A glutamine on one strand of the target is the landmark of this site, with both chains of the starting antibody Fv hydrogen bonding to it. The target is a HicA family toxin from a type II toxin-antitoxin system of Microcystis aeruginosa.

Target: MHECLSNQEINFARLLNAFEKAGFRITRQRKHITMTNGEQTITIPRANPVNAYTMAGIVKEAGLTIEEFLELL

Starting Fv: VH: EVQLQESGPGLVKPSQSLSLTCTVTGYSITSEDYWNWLRQLPGNKLEWMGYISFAGITNYNPSLKRRISITRDTSKNQFFLQLNSVTTEDTATYYCARNEAERIGDFDYWGQGTSVTVSS VL: DIQMTQTTSSLSASLGDRVTISCRASQDIDNYLNWYQQKPDGTVKLLIYYASNLQSGVPSRFSGSGSGTDYSLTISNLDQDDIATYFCQQGAILPYTFGGGTKLEIK

Predicted complex (target, then binder):
Amino acid sequence: MHECLSNQEINFARLLNAFEKAGFRITRQRKHITMTNGEQTITIPRANPVNAYTMAGIVKEAGLTIEEFLELL
Amino acid sequence: EVQLQESGPGLVKPSQSLSLTCTVTGYSITSEDYWNWLRQLPGNKLEWMGYISFAGITNYNPSLKRRISITRDTSKNQFFLQLNSVTTEDTATYYCARNEAERIGDFDYWGQGTSVTVSS
Amino acid sequence: DIQMTQTTSSLSASLGDRVTISCRASQDIDNYLNWYQQKPDGTVKLLIYYASNLQSGVPSRFSGSGSGTDYSLTISNLDQDDIATYFCQQGAILPYTFGGGTKLEIK
């Protein structure tokens, strides 16, 4: 897990914005928000802030490096 | 305060394309949020058509997929609806509306609506 | 797609009355249910979001309740300005879908 990610206070809305920039689209929004880019599907919790371990897992599922993700914030 | 206003032709012939513009004032469409098209068909049938996000990503109602295109011009703070191959069943009042990013799923600001009739 | 049903298509009530408008979803939408007011001129406004939260600027005589598949909008102390059609809408699963509307008339 990247140390820079552990120091970020990121709420779920900022994660949605970042993944929209990466080409993901929302398909379902309940307790968790589901997004897809057609090849991969990710699930984002509604949390403020999102746990850094959880966030790193989502970034990996999205097929992004931590560096690529940080550029989208 | 955010304001949305629809504009475009009120009459379209069958088999042609319907094109509408939503002009947004008081907020940049590239800041955040989701910019939607909806329509009200006869019988009070409200239908979500699709959106374009602040990042330019579109999401369409599957019922209209293949016929719908939503685009934008960020320099004019406008987004557009194009609906191809229209029939009389596309006669409706068309609305543009916003989803706020943190809430996503409700439409907190609506345009006034514009009536479009599809007739020969 | 989630089907939203408002079984009452119209109702008539008197000034000062309290009315309740019902909405049912074809599956659990976990309170991602919104209510809108459409005035006769076609103007649409959000009243209630997430089943029970009052939108900013909306009078407190409007309230929402329910859970799961069954939801209600209550309008207390009916006013002439409340002549409108009321729609429920689910925001849980795309495509977003609306109920058929309930037209409120005041006698």
């Amino acid at each position: 897990m990247h140390e820079c990610l552990s120091n970020q206070e990121i709420n779920f809305a900022r994660l949605l914005n970042a993944f929209e920039k990466a080409g993901f689209r929302i398909t379902r929004q309940r307790k968790h928000i589901t997004m897809t880019n057609g090849e991969q599907t990710i699930t984002i919790p509604r949390a403020n802030p999102v746990n850094a371990y959880t966030m790193a897992g989502i970034v990996k599922e999205a097929g992004l490096t931590i560096e690529e993700f940080l550029e989208l914030l | 305060e955010v304001q949305l206003q629809e504009s475009g032709p009120g009459l379209v012939k069958p088999s042609q394309s319907l094109s509408l513009t939503c002009t947004v004032t008081g907020y940049s469409i590239t800041s955040e949020d989701y910019w939607n098209w909806l329509r009200q068909l006869p019988g009070n049938k409200l239908e979500w058509m699709g959106y374009i996000s602040f990042a330019g990503i579109t999401n369409y109602n599957p019922s209209l997929k293949r016929r719908i295109s939503i685009t934008r011009d960020t320099s004019k703070n406008q987004f557009f609806l194009q609906l191809n191959s229209v029939t009389t069943e596309d006669t409706a009042t068309y609305y543009c509306a916003r989803n706020e990013a943190e809430r996503i799923g409700d439409f907190d600001y609506w345009g006034q609506g514009t009536s479009v009739t599809v007739s020969s | 797609d989630i089907q939203m049903t408002q079984t009452t298509s119209s109702l008539s009530a008197s000034l000062g009355d309290r009315v309740t408008i019902s909405c049912r979803a074809s599956q659990d939408i976990d309170n991602y249910l919104n209510w809108y007011q459409q005035k006769p001129d076609g103007t649409v406004k959000l009243l209630i979001y997430y089943a029970s939260n009052l939108q900013s600027g909306v009078p407190s005589r409007f309230s929402g309740s329910g859970s799961g598949t069954d939801y209600s909008l209550t309008i207390s102390n009916l006013d002439q300005d409340d002549i409108a059609t009321y729609f429920c809408q689910q925001g849980a699963i795309l495509p977003y879908t609306f109920g058929g509307g309930t037209k409120l008339e005041i006698k």

That glutamine is Gln29, and Glu20 sits on a nearby helix. Binder residues carry H: (heavy) or L: (light), target residues have no prefix, and numbering is sequential along each chain. Structures and outcomes alike are computed, with nothing measured in a lab. Each mutant is built on the baseline, the best design so far.

Start with H:E32F and L:A92Y. H:Glu32 in CDR-H1 grazes Asn17, and L:Ala92 in CDR-L3 bonds backbone to backbone with Gln29. Binding is expected to decrease relative to the baseline. No reliable pose emerges to explain why.

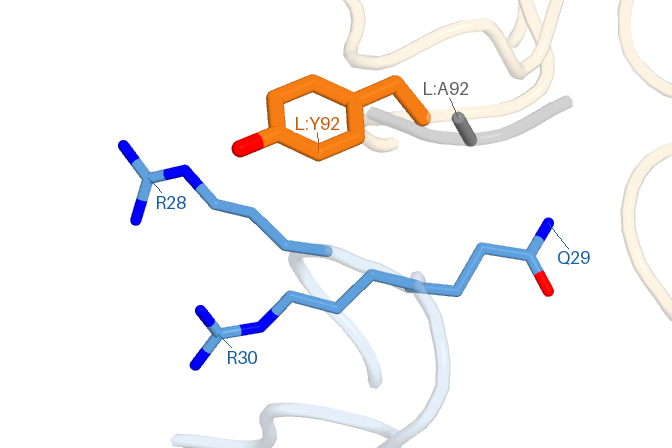
L:A92Y beside Arg28, Gln29 and Arg30, with the old side chain gray, the new one orange and target residues blue. Here and below, any dashes link polar atoms that lie close in one sampled model; some don't hold up in repeat predictions, and the text doesn't count them.

H:A55S changes a CDR-H2 alanine resting against Glu20 and Lys21, while L:A92W enlarges the alanine bonded to Gln29. As modeled, the pair appears to impair binding. The pose is uncertain, though an aromatic ring may be too bulky at L:92.

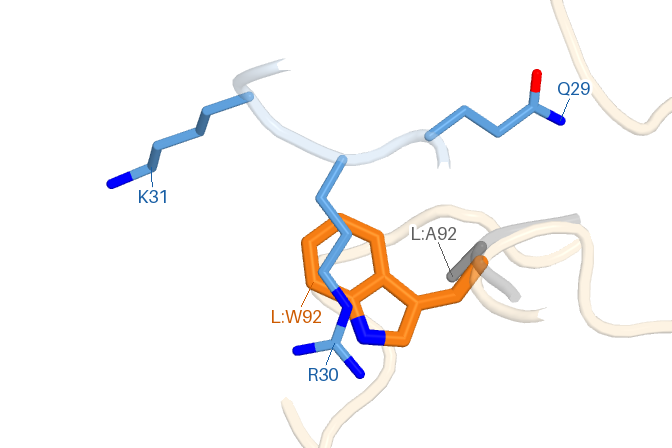
L:A92W laid onto the baseline pose, near Gln29, Arg30 and Lys31.

H:E32Y and H:S53W replace residues that just reach Asn17 and Glu20, respectively. With these, the binder is predicted to grip worse. Its placement is unreliable, so crowding against the helix is only a guess.

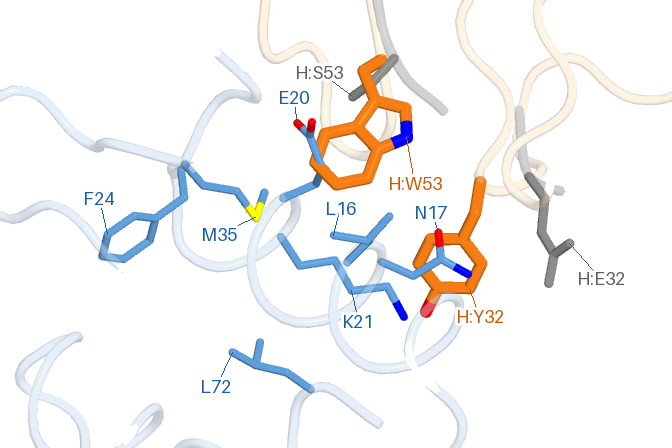
H:S53W and H:E32Y laid onto the baseline pose, near Asn17, Glu20 and Lys21.

In CDR-H3, H:E102D shortens a side chain lying against Ala13, and H:G105P replaces a glycine skimming Gln29. Introduce both and you get a predicted decline in binding. There is no dependable pose, but proline might restrict the loop's shape.

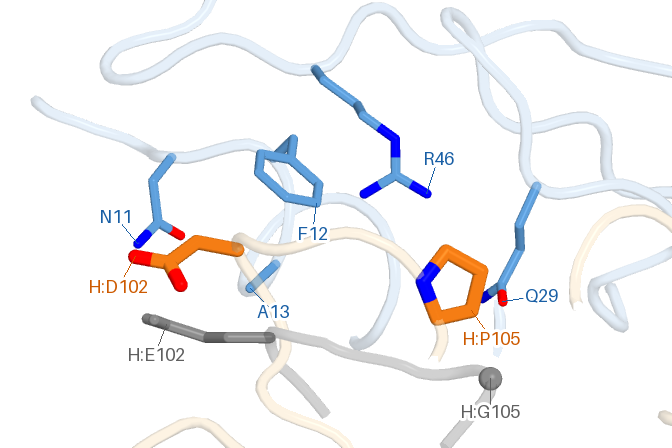
H:E102D and H:G105P with Phe12, Ala13, Gln29 and Arg46.

H:Y51D replaces a tyrosine brushing Glu20 and Ile26, and H:E102V the glutamate against Ala13. This mutant is expected to bind less avidly than the baseline. Its contacts are unresolved, though aspartate could repel Glu20.

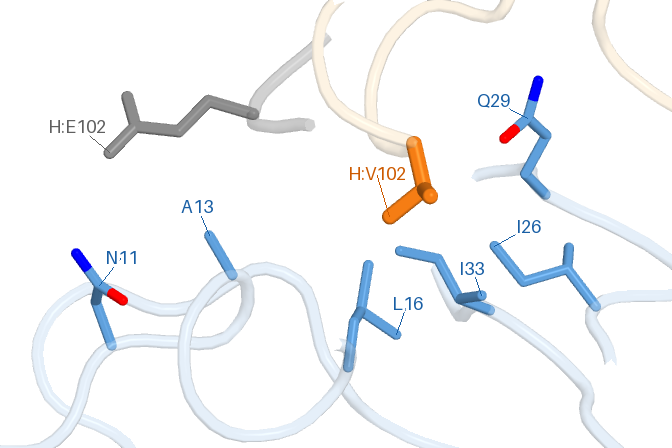
H:E102V laid onto the baseline pose, near Asn11, Ala13 and Leu16.

H:N59M replaces an asparagine bonded to the Ile26 backbone. L:Y32E replaces a CDR-L1 tyrosine that leans on Arg30 and Arg46, hydrogen bonding to Arg46 and the Arg30 backbone. Next to the baseline, predicted binding is worse. No trustworthy pose results, but losing the ring may matter.

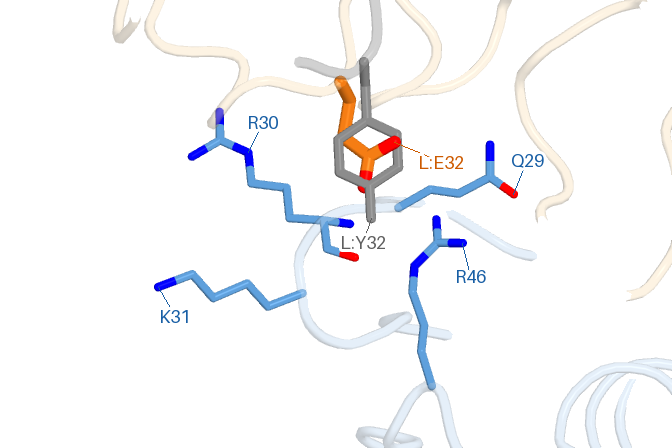
L:Y32E with Gln29, Arg30, Lys31 and Arg46.

Still on the starting design, take H:S53N and L:L94Y. The serine grazes Glu20, while the leucine lies against Thr27 and shares a backbone hydrogen bond with it. Binding is expected to increase greatly, and both mutations join the baseline.

H:Asn53 now hydrogen bonds to Asn17 and Glu20, and L:Tyr94 keeps the Thr27 contacts. H:Glu32 gains a bond to Asn11 and, with H:Phe54, settles against Ala13, while some contacts with Ile26 and Arg30 go. The longer amide plausibly anchors the helix, although the tyrosine's share cannot be separated.

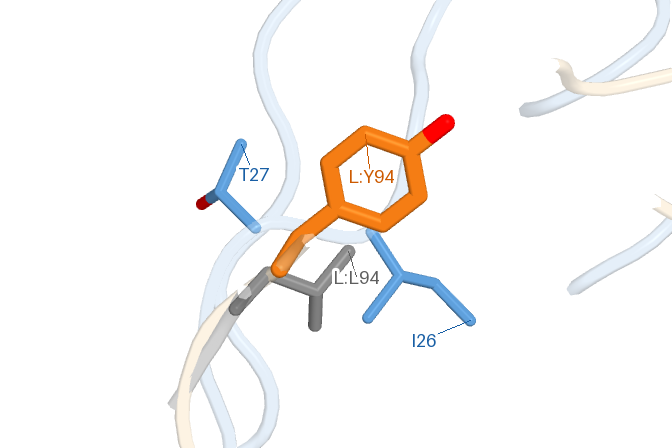
L:L94Y beside Ile26 and Thr27.

H:Y34F takes the hydroxyl from a tyrosine hydrogen bonded to Glu20, and L:Y32L removes the ring engaging Gln29, Arg30 and Arg46. In the model, this impairs binding severely. No pose is dependable, but neither new side chain can form its predecessor's hydrogen bonds.

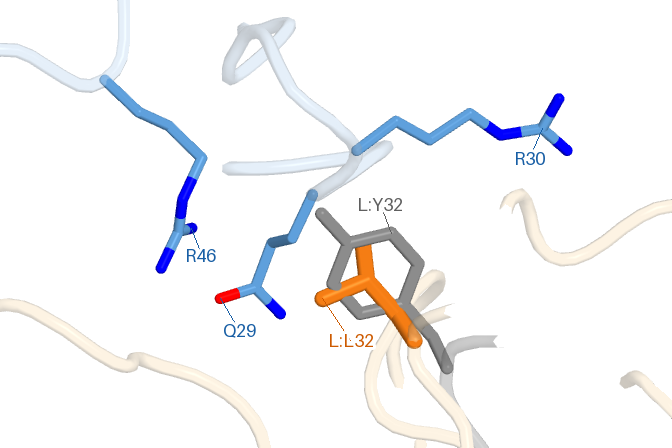
L:Y32L with Gln29, Arg30 and Arg46.

H:A101T enlarges a CDR-H3 alanine against Ala13, and L:D30E lengthens an aspartate salt bridged to Arg30. With these, the predicted grip is far worse. The salt bridge survives, but the threonine only skims Ala13, Leu16 and Asn17, and the bonds from H:Asn53 to Asn17 and H:Glu102 to Asn48 vanish. A branched residue may nudge the heavy chain off the helix.

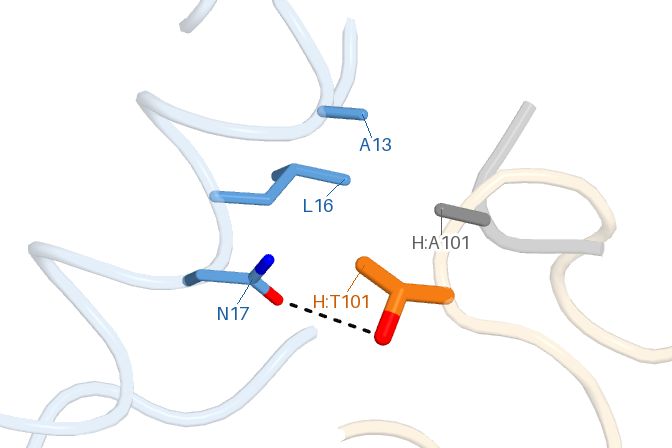
H:A101T facing Ala13, Leu16 and Asn17.

H:T58Q changes a CDR-H2 threonine with no lasting target contact, and L:Y32F removes the hydroxyl from the tyrosine bonded to Arg30 and Arg46. Introduce them and you get a predicted improvement in binding, so both are carried forward.

The H:Gln58 backbone bonds to Arg25, L:Phe32 lies against Gln29, Arg30 and Arg46, and H:Glu102 adds packing with Asn48. This suggests that the ring matters more than the hydroxyl, though either mutation could supply the gain.

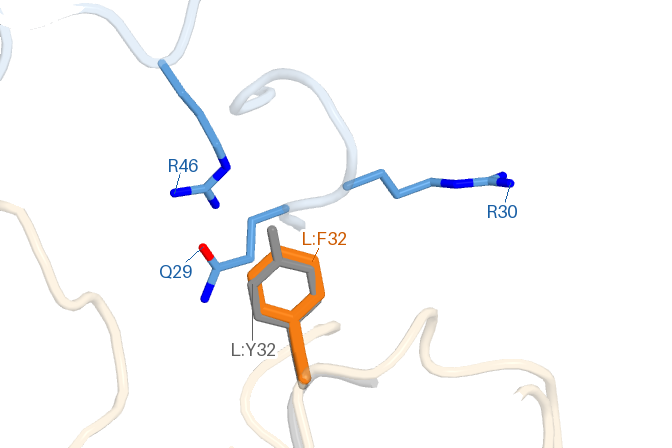
L:Y32F among Gln29, Arg30 and Arg46.

H:A55I enlarges an alanine now grazing Asn17, and L:F32Y returns the hydroxyl to the ring against Gln29, Arg30 and Arg46. The mutant is expected to bind less avidly than the baseline. Tyrosine recovers its hydrogen bonds and isoleucine meets Asn17 and Lys21, but H:Glu32 loses Asn11 and Ala13, and H:Asn53 its Asn17 bond. The added bulk may displace neighboring residues.

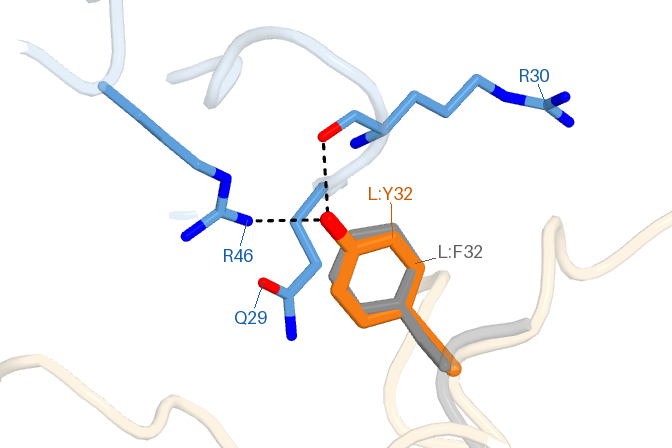
L:F32Y with Gln29, Arg30 and Arg46.

H:I57L reshapes a side chain against Glu20 and Lys21, and H:A101L enlarges the alanine on Ala13. Next to the baseline, computed binding is far worse. Both keep their partners and H:Leu101 adds Leu16, yet H:Glu32 and H:Phe54 come off Ala13, and the Asn11 bond breaks. As with threonine, room at H:101 seems limited.

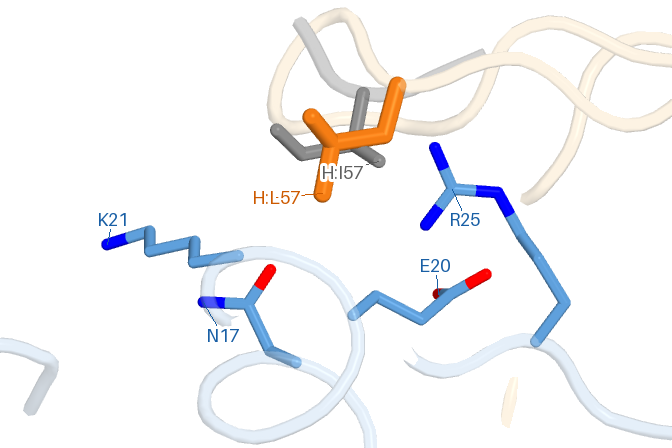
H:I57L near Asn17, Glu20, Lys21 and Arg25.

H:F54H swaps the ring covering Ala13 and Asn17, and L:F32W the one against Gln29, Arg30 and Arg46. Binding is expected to decrease sharply. Histidine bonds to Asn17 and Glu20, but its position, H:Glu32 and H:Ala101 all lose their packing with Ala13, and tryptophan gives up Gln29. The new polar bonds apparently cannot replace that close fit.

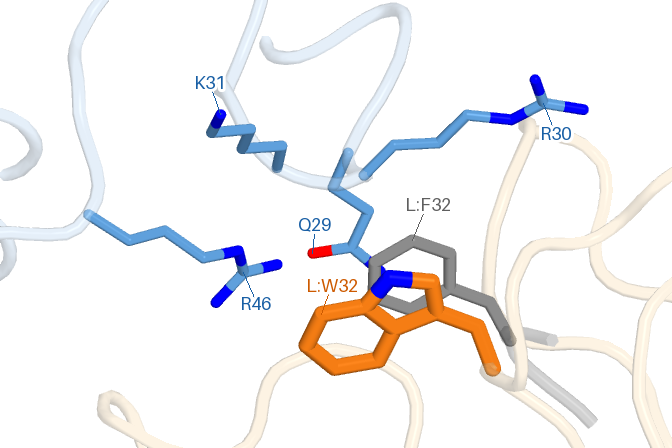
L:F32W with Gln29, Arg30, Lys31 and Arg46.

H:Y34R replaces the tyrosine bonded to Glu20, and L:I93V trims a residue brushing Thr27 and Arg28. The modeled pair appears to impair binding. Arginine forms a salt bridge with Glu20 and valine stays peripheral. The heavy chain gains contact with Lys21 while losing bonds to Asn11 and Asn17, perhaps shifting along the helix.

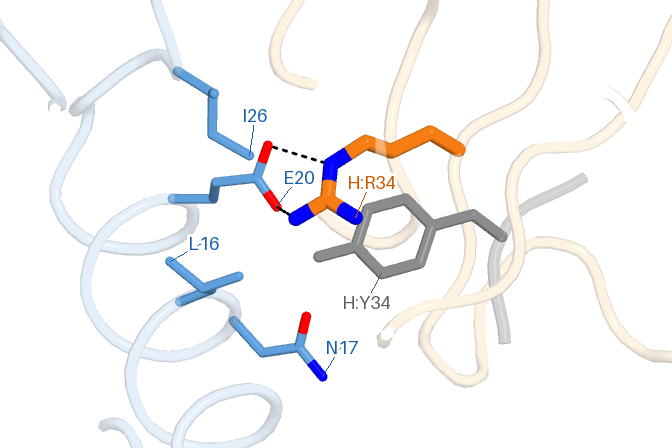
H:Y34R near Leu16, Asn17, Glu20 and Ile26.

H:E32S shortens the glutamate touching Asn11 and Ala13, alongside L:F32Y at the ring by Arg30 and Arg46. With these, the binder is predicted to grip worse. Tyrosine again makes its hydrogen bonds, but serine finds no stable partner, and H:Phe54 and H:Ala101 leave Ala13. The glutamate's reach probably helps seat these loops.

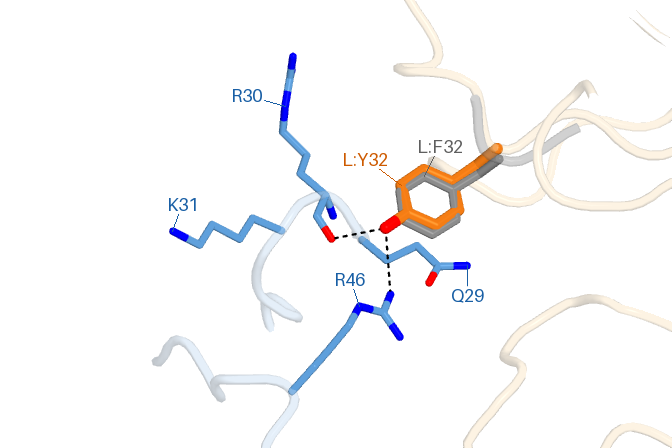
L:F32Y beside Gln29, Arg30, Lys31 and Arg46.

H:E102S shortens a glutamate that contacts Phe12 and bonds to Asn48, and L:A92L enlarges the alanine paired with Gln29. Introduce both and you get a steep predicted decline in binding. Serine trades those contacts for a backbone bond to Arg46. Leucine keeps Gln29 and adds Arg28, while L:Phe32 loses Arg46. Lost reach, added bulk or both could be responsible.

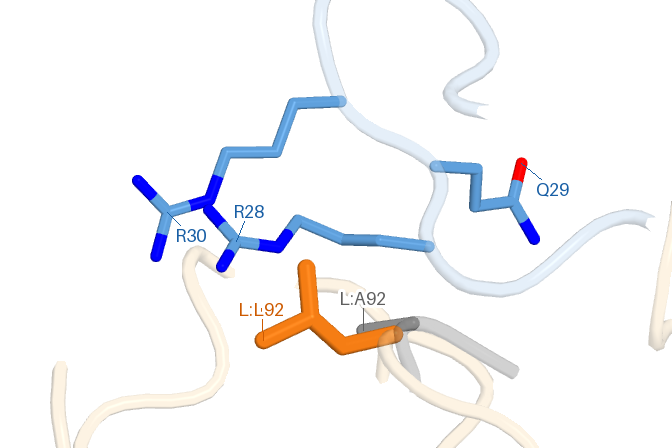
L:A92L with Arg28, Gln29 and Arg30.

H:Q58G strips the side chain from the residue whose backbone binds Arg25, and L:F32I removes the ring against Gln29, Arg30 and Arg46. This mutant is expected to bind far less avidly than the baseline. Glycine keeps the Arg25 bond, but isoleucine holds only Arg30, and H:Glu102 loses packing with Phe12 and Asn48. The missing ring is a plausible cause, as is glycine's flexibility.

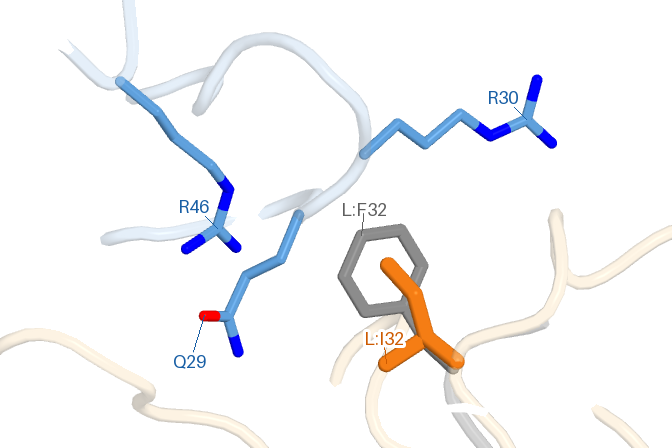
L:F32I with Gln29, Arg30 and Arg46.

The best design overall carries H:S53N, H:T58Q, L:Y32F and L:L94Y. Its interface is modeled with confidence, and it is predicted to bind far better than the start.

Final Fv: VH: EVQLQESGPGLVKPSQSLSLTCTVTGYSITSEDYWNWLRQLPGNKLEWMGYINFAGIQNYNPSLKRRISITRDTSKNQFFLQLNSVTTEDTATYYCARNEAERIGDFDYWGQGTSVTVSS VL: DIQMTQTTSSLSASLGDRVTISCRASQDIDNFLNWYQQKPDGTVKLLIYYASNLQSGVPSRFSGSGSGTDYSLTISNLDQDDIATYFCQQGAIYPYTFGGGTKLEIK

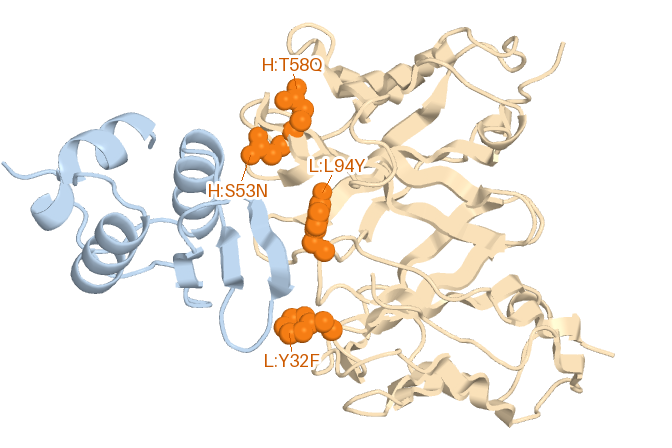
The final complex, with the target pale blue, the binder pale orange and side chains differing from the start as orange spheres.

Along the target helix, the predictions favor neutral hydrogen bond donors around Glu20 (H:Tyr34, H:Tyr51 and H:Asn53), with hydrophobic H:Ile57 alongside. They favor aromatic H:Phe54 and small H:Ala101 against Ala13, and the long acidic side chains of H:Glu32 and H:Glu102 reaching Asn11 and Asn48.

Along the strand, backbone bonds dominate: H:Gln58 to Arg25, L:Tyr94 to Thr27, and H:Ile104, L:Gly91 and L:Ala92 to Gln29. Phenylalanine is the favored fit at L:32, spanning Gln29, Arg30 and Arg46.

Because the mutations come in pairs, each preference is an inference. The predictions argue against extra bulk at H:101 or L:92, a nonaromatic or oversized residue at L:32, and new helix contacts that cost the hold on Asn11, Ala13 and Asn17.